# Side-chain changes in a minibinder against a Microvirus nonstructural protein

The target is a nonstructural protein from Microvirus sp., or possibly one domain of it.

Target sequence: MKTNVYSIYDIIMKTYSLPFYAIHDAHAKRICADLVQRGEGTTVYDHPEDHDLYFLGVYDDHTGLISPEHHPEFVQHLSDYIIPREVKDNE

Starting binder: MTEEQMEAANKLAFDLMAARDMEPIIRRALAAPPGERTRRAGRELLRYARAAQRILESDPPPDPGIRRRLLRIKREFEELAAEWRS

Computed backbone of the complex, before any changes:
Amino acid sequence: MKTNVYSIYDIIMKTYSLPFYAIHDAHAKRICADLVQRGEGTTVYDHPEDHDLYFLGVYDDHTGLISPEHHPEFVQHLSDYIIPREVKDNE
Amino acid sequence: MTEEQMEAANKLAFDLMAARDMEPIIRRALAAPPGERTRRAGRELLRYARAAQRILESDPPPDPGIRRRLLRIKREFEELAAEWRS
């Protein structure tokens, strides 16, 4: 079976996150939107403007290979998922 | 890869992301000069402690190594927040 592989790139640290999987771009985008909006503890939540979603390739579980010969492909700026946060800083 | 396997791999990736991202925050707080040790800053430390706690309480729970790291980080945030509460 083949599954799409993605990573979140931190523009400031110049590092890619551990890869994660999704069925397609729309699914990966929903995962990232959830991180931006509800991913407390991560820099994605604190500074979504510093993060971009990349497609890394397709993982084939019959071969153990990720699709060769392609550089990471830009998908989306995570700043696009910012929504205003209401007053929730009280303990 | 099954949906269940995909979800498990993704949870590991994101639990680790949170643990790694909170590490430099606690380190910076431990080195903070007295003028930065405000009640407002202490409330931010408690926000991170609660973030760690939400992951610790998640279903499924974090990997044991990440769990141990998050427990330490949570305690460190809570202890500093208590010290800065004056």
């Amino acid at each position: 079976m083949k599954t799409n592989v993605y990573s979140i790139y931190d523009i400031i640290m110049k590092t890619y996150s551990l890869p994660f999987y999704a069925i397609h771009d729309a699914h990966a985008k929903r995962i990232c939107a959830d991180l931006v909006q509800r991913g407390e503890g991560t820099t994605v939540y604190d500074h979504p403007e510093d993060h971009d979603l990349y497609f890394l390739g397709v993982y084939d579980d019959h071969t153990g290979l990720i699709s060769p010969e392609h550089h990471p492909e830009f998908v989306q700026h995570l700043s696009d998922y910012i929504i205003p946060r209401e007053v929730k800083d009280n303990e | 890869m099954t949906e269940e396997q995909m979800e498990a791999a993704n949870k590991l990736a994101f639990d680790l992301m949170a643990a790694r991202d909170m590490e430099p925050i606690i380190r910076r707080a431990l080195a903070a000069p007295p003028g930065e040790r405000t009640r407002r800053a202490g409330r931010e430390l408690l926000r991170y402690a609660r973030a760690a706690q939400r992951i610790l309480e998640s279903d499924p729970p974090p990997d044991p190594g990440i769990r141990r790291r998050l427990l330490r980080i949570k305690r460190e945030f809570e202890e500093l927040a208590a010290e800065w509460r004056s």

All structures and outcomes here are computed predictions rather than experimental measurements.

## Candidate 1: Asp21→Asn

Per the model, Asp21→Asn probably impairs recognition of the target severely. In the reference, the starting binder, Asp21 on helix 1 rests against target Thr42 and Thr43 and hydrogen-bonds to Thr43, including its backbone. The variant cannot be placed reliably, so its contacts are unknown. In these surroundings, the carboxylate may matter.

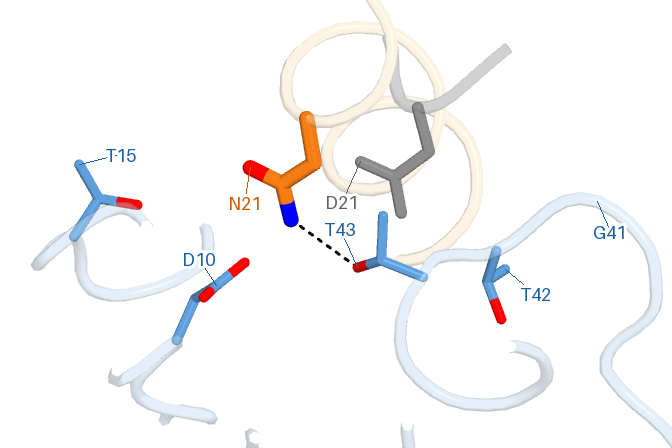
Asp21→Asn near target Gly41, Thr42 and Thr43, with the old side chain gray, the new one orange and target residues blue. Each close-up shows one of several predicted models, with close polar atoms joined by dashes; the text goes by what most predictions agree on, which may be fewer bonds.

## Candidate 2: Ala51→Asn

The model's output for Ala51→Asn is greatly impaired binding. Ala51, on binder helix 2, lies against target Glu40. Asparagine keeps that contact, reaches Gly41 and hydrogen-bonds to the Glu40 backbone. The added contacts do not explain the loss, though burying a larger polar group here may cost more than the bond returns.

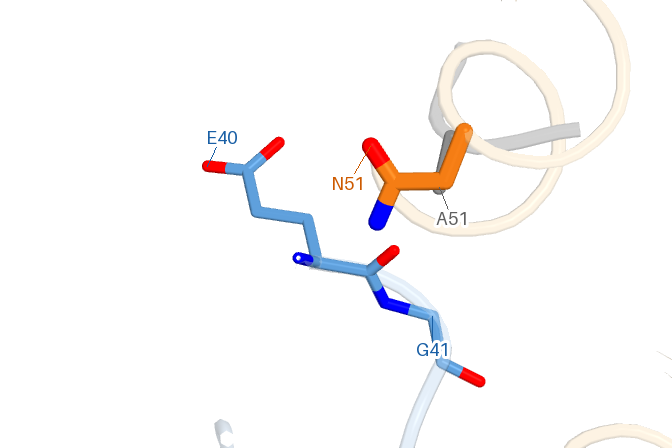
Ala51→Asn with target Glu40 and Gly41.

## Candidate 3: Ala51→Ser

The binder bearing Ala51→Ser is predicted to underperform the reference, plainly but less severely than with asparagine. Serine touches target Glu40 just as alanine does. Its hydroxyl finds no hydrogen bond to the target, and serine is a poorer helix former, so this position seems to prefer a small nonpolar residue.

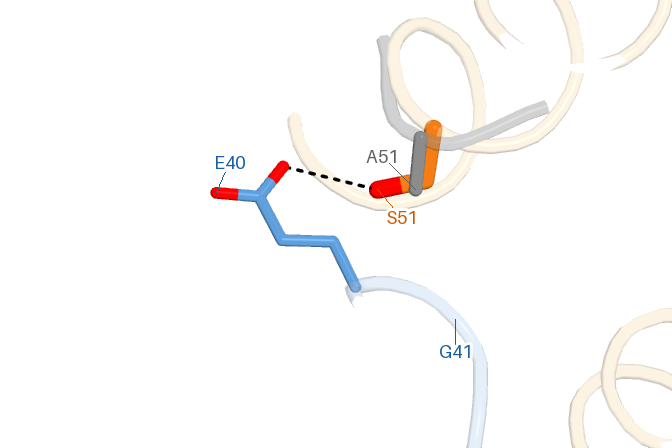
Ala51→Ser with target Glu40 and Gly41.

## Candidate 4: Arg47→Lys

Per the model, Arg47→Lys probably does serious harm to recognition. Arg47, on binder helix 2, forms a salt bridge with target Asp46, whereas the lysine variant yields no trustworthy complex. Positive charge alone is apparently insufficient, perhaps because lysine lacks arginine's broad, flat end.

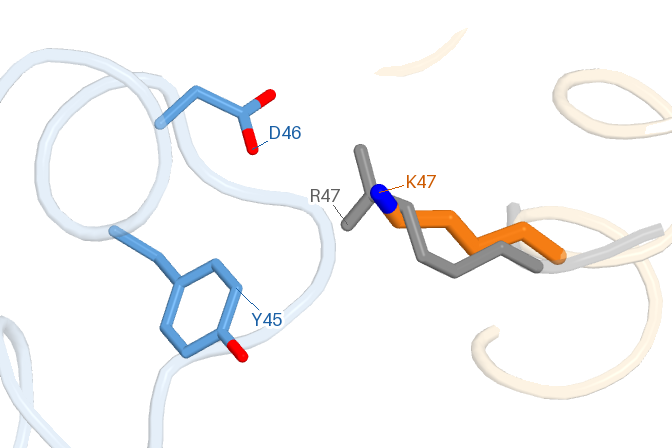
Arg47→Lys laid onto the reference pose, with target Tyr45 and Asp46.

## Candidate 5: Ala18→Pro

For Ala18→Pro, the model returns much weaker binding. The binder's Ala18 only grazes target Gly41 and Thr42, and with proline the docking becomes uncertain. Proline has no amide hydrogen to donate within a helix, so it probably distorts helix 1, which supplies much of the interface.

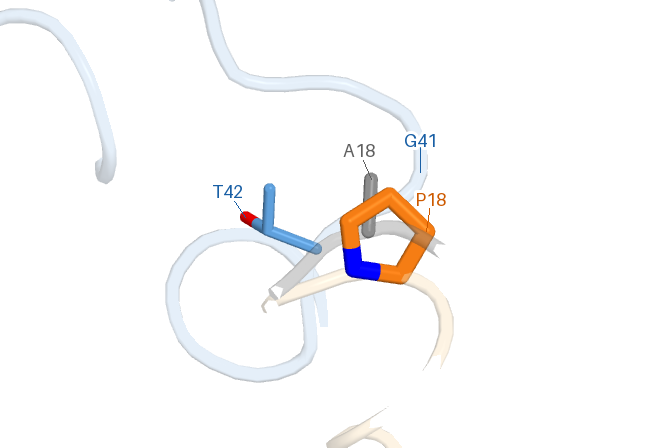
Ala18→Pro with target Gly41 and Thr42.

## Candidate 6: Phe14→Val

The binder bearing Phe14→Val is predicted to fall far short of the reference. Phe14 extends from helix 1 into a hydrophobic patch made of target Phe20, Ile31 and Leu35. With valine, no dependable binding mode emerges. The short, branched side chain presumably cannot fill the space the ring occupies.

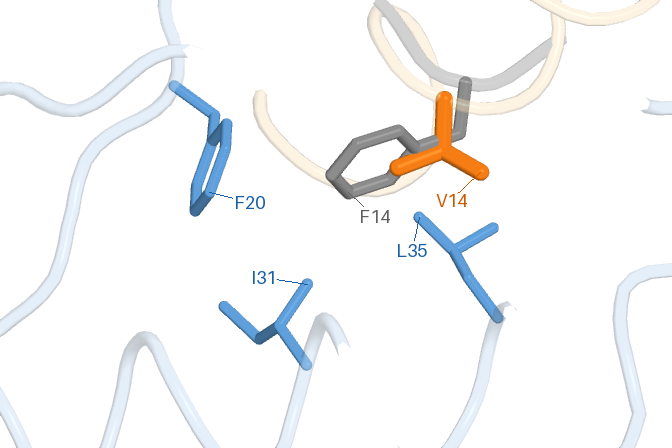
Phe14→Val with target Phe20, Ile31 and Leu35.

## Candidate 7: Met17→Asp

According to the model, Met17→Asp probably weakens recognition sharply. Met17, on binder helix 1, lies against target Thr42, while the aspartate variant has no well-defined placement. A short, charged group is likely a poor substitute for a flexible nonpolar chain where the two surfaces meet and exclude water.

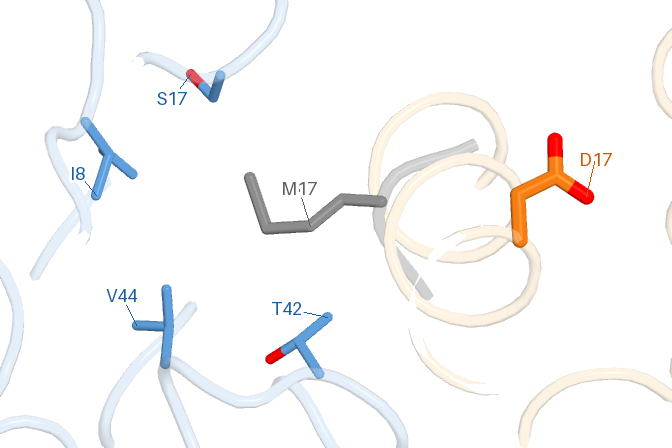
Met17→Asp laid onto the reference pose, with target Ile8, Ser17, Thr42 and Val44.

## Candidate 8: Leu16→Ile

The model's output for Leu16→Ile is essentially unaltered binding. Both side chains reach from binder helix 1 to target Leu18, suggesting that this contact needs aliphatic surface but tolerates different branching. The reference keeps leucine.

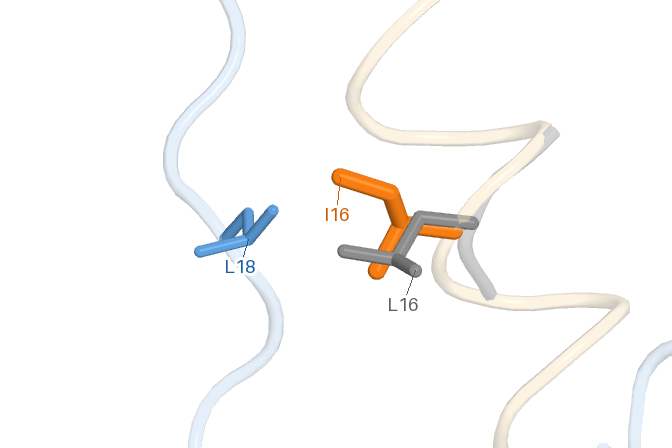
Leu16→Ile with target Leu18.

## Candidate 9: Phe14→Tyr

The binder bearing Phe14→Tyr is expected to do far worse than the reference. Tyrosine retains target Leu35 and picks up Thr42, but loses Phe20 and Ile31. A new contact between binder Met6 and target His27 does not compensate. The hydroxyl seems to steer the ring out of the hydrophobic patch, which, given the valine result, appears to need both size and nonpolar character.

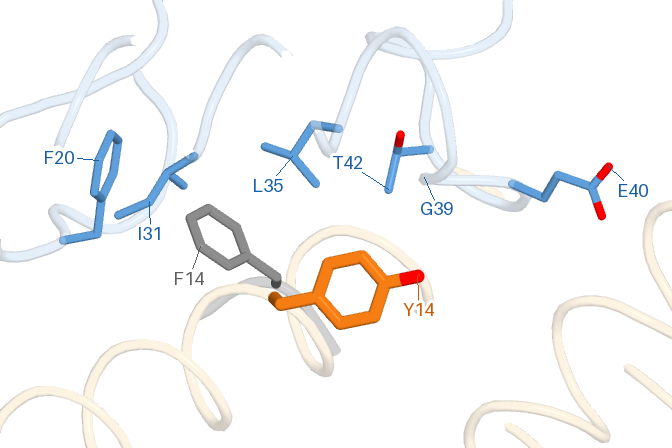
Phe14→Tyr with target Phe20, Ile31, Leu35 and Thr42.

## Candidate 10: Arg47→Phe

Per the model, Arg47→Phe probably enhances recognition of the target. The salt bridge to target Asp46 disappears, and the ring settles against target Glu40 and Tyr45. Binder Tyr48 also gains a contact with target Gly41. The ion pair is therefore dispensable: exposed salt bridges often contribute little, and a flat surface beside Tyr45 may be worth more, something lysine could not supply. This candidate becomes the reference.

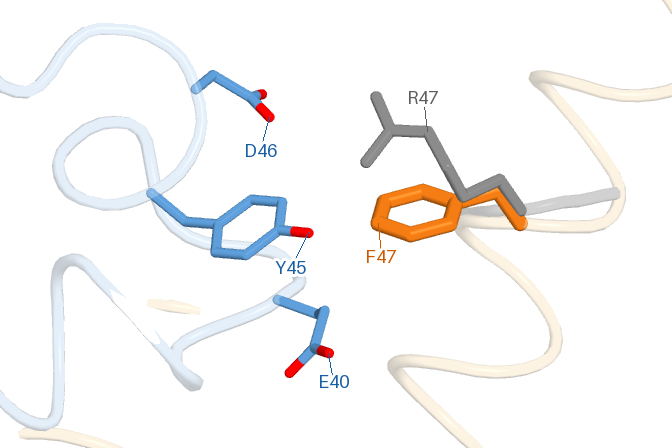
Arg47→Phe with target Glu40, Tyr45 and Asp46.

## Candidate 11: Asp21→Asn

The model's output for Asp21→Asn, now alongside Phe47, is improved binding. Asparagine still rests on target Thr42 and Thr43, but exchanges the hydrogen bonds to Thr43 for bonds to the Gly41 backbone and Asp46. Binder Met17 gains target Thr43 and Val44, and binder Ala18 closes onto target Gly41.

The same change fares very badly in candidate 1, and only binder residue 47 differs. Plausibly, Arg47 occupies target Asp46 and offsets the nearby charge of binder Asp21. Once it is gone, a neutral amide that can donate to Asp46 suits better than a second acid. The reference now carries Asp21→Asn/Arg47→Phe.

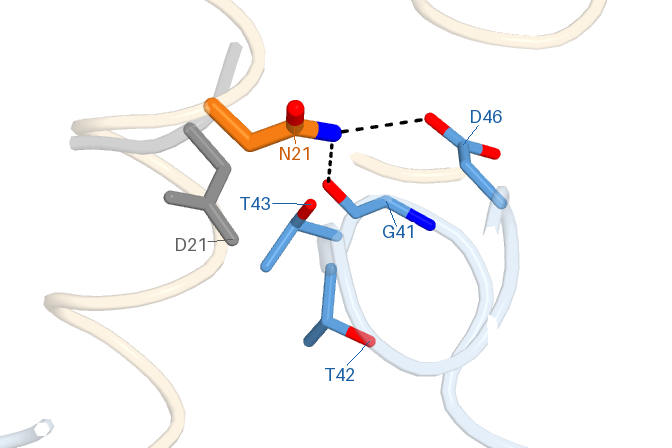
Asp21→Asn with target Gly41, Thr42, Thr43 and Asp46.

## Candidate 12: Phe77→Ala

The binder bearing Phe77→Ala is predicted to outperform the reference. Neither residue at this helix 3 position makes lasting contact with the target, so the contacts offer no explanation. An indirect effect on how the binder's helices sit together is possible. The change joins the other two in the reference.

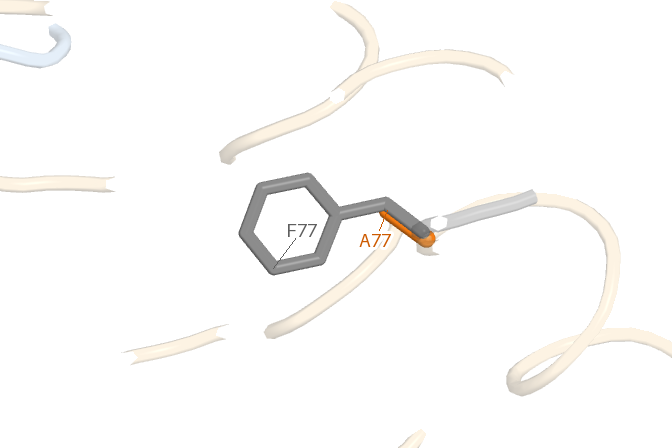
Phe77→Ala, with no target residue near enough to draw.

## Candidate 13: Met17→Phe

Per the model, Met17→Phe probably impairs recognition substantially. The ring keeps methionine's contacts with target Thr42, Thr43 and Val44 and adds target Ser17, while binder Met1 gains target Tyr59. However, binder Ala18 loses target Thr42. The rigid ring may wedge helix 1 away from a surface to which methionine can adapt.

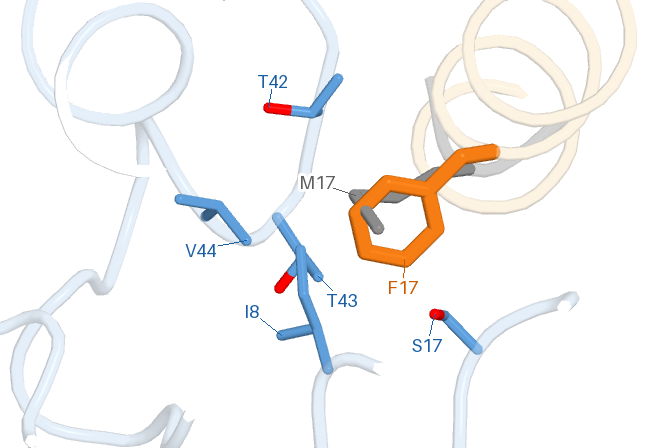
Met17→Phe with target Ser17, Thr42, Thr43 and Val44.

## Candidate 14: Leu46→Phe

For Leu46→Phe, the model returns about the same binding. This binder position adjoins Phe47 on helix 2, but neither leucine nor phenylalanine engages the target consistently. The larger side chain seems to be accommodated without benefit, and leucine stays.

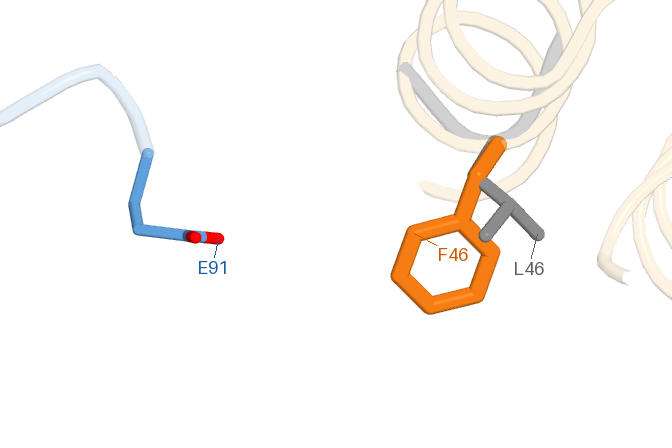
Leu46→Phe with target Glu91.

## Candidate 15: Ala18→Ile

The binder bearing Ala18→Ile is predicted to trail the reference by a wide margin. Isoleucine touches the same target residues as alanine, Gly41 and Thr42, so no lost partner explains it. Helix 1 probably approaches this loop too closely for a bulky side chain. Like proline, isoleucine is also less at home in a helix than alanine.

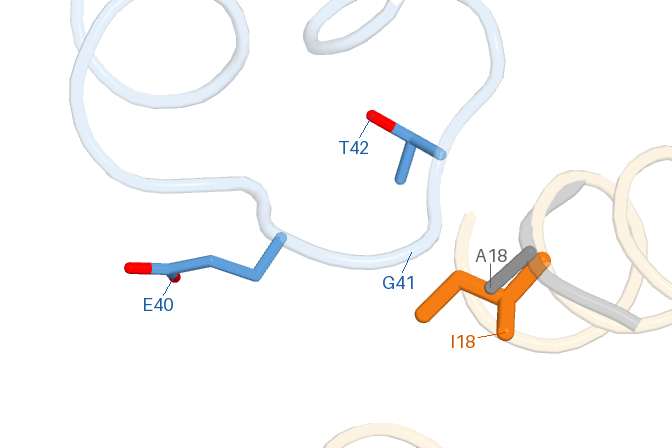
Ala18→Ile with target Glu40, Gly41 and Thr42.

## Candidate 16: Met17→Tyr

According to the model, Met17→Tyr probably damages recognition badly. Like phenylalanine, tyrosine adds target Ser17 to the contacts with Thr42, Thr43 and Val44. Binder Ala18 again loses target Thr42, and binder Ala13 now loses target Leu18. With small neighbors on both sides giving up contacts, an aromatic ring here seems to prop the helix off the target.

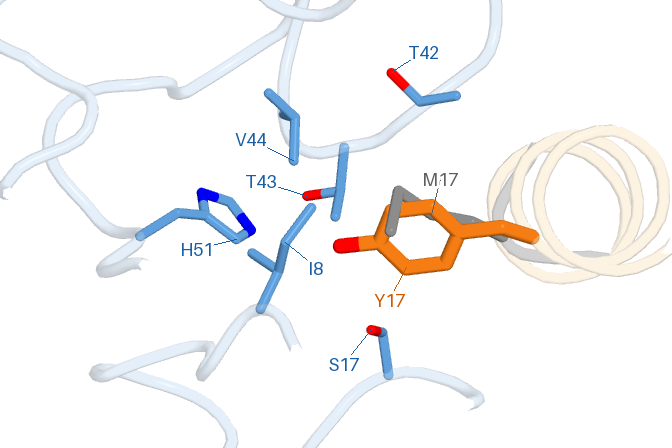
Met17→Tyr with target Ser17, Thr42, Thr43 and Val44.

## The resulting design

The best design overall is candidate 12, carrying Asp21→Asn/Arg47→Phe/Phe77→Ala. It is predicted to bind far better than the starting binder, and its interface is modelled with confidence.

Final binder: MTEEQMEAANKLAFDLMAARNMEPIIRRALAAPPGERTRRAGRELLFYARAAQRILESDPPPDPGIRRRLLRIKREAEELAAEWRS

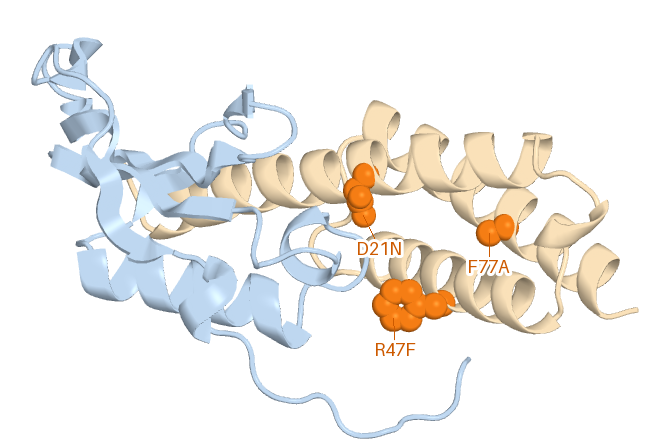
The whole final complex, with the target pale blue, the binder pale orange and the changed side chains as orange spheres.

## What this target wants from a binder

Along helix 1, the predictions favor a close, largely nonpolar fit. Binder position 14 wants phenylalanine against target Phe20, Ile31 and Leu35. Position 17 suits flexible methionine across target Thr42 to Val44, and position 18 suits alanine beside the target's Gly41 loop. Position 16 accepts leucine or isoleucine against target Leu18.

On helix 2, they favor alanine at binder position 51 and phenylalanine at 47, against target Glu40 and Tyr45. With that ring present, position 21 does better as asparagine, bonding to target Gly41 and Asp46. Away from the interface, alanine at binder position 77 is preferred for reasons that remain unclear.

Other contacts are present at both start and finish but were never tested. Binder Met1, Met6, Ala9 and Asn10 gather around target Tyr21, binder Tyr48 hydrogen-bonds to target Asp46, and binder Arg54 pairs with target Glu40.

The predictions argue against valine or tyrosine at binder position 14, an acid or aromatic ring at 17, proline or bulk at 18, polar residues at 51, lysine at 47, and Asn21 while Arg47 remains. Overall, they favor side chains that let the helices seat closely, even over ones that touch more of the target.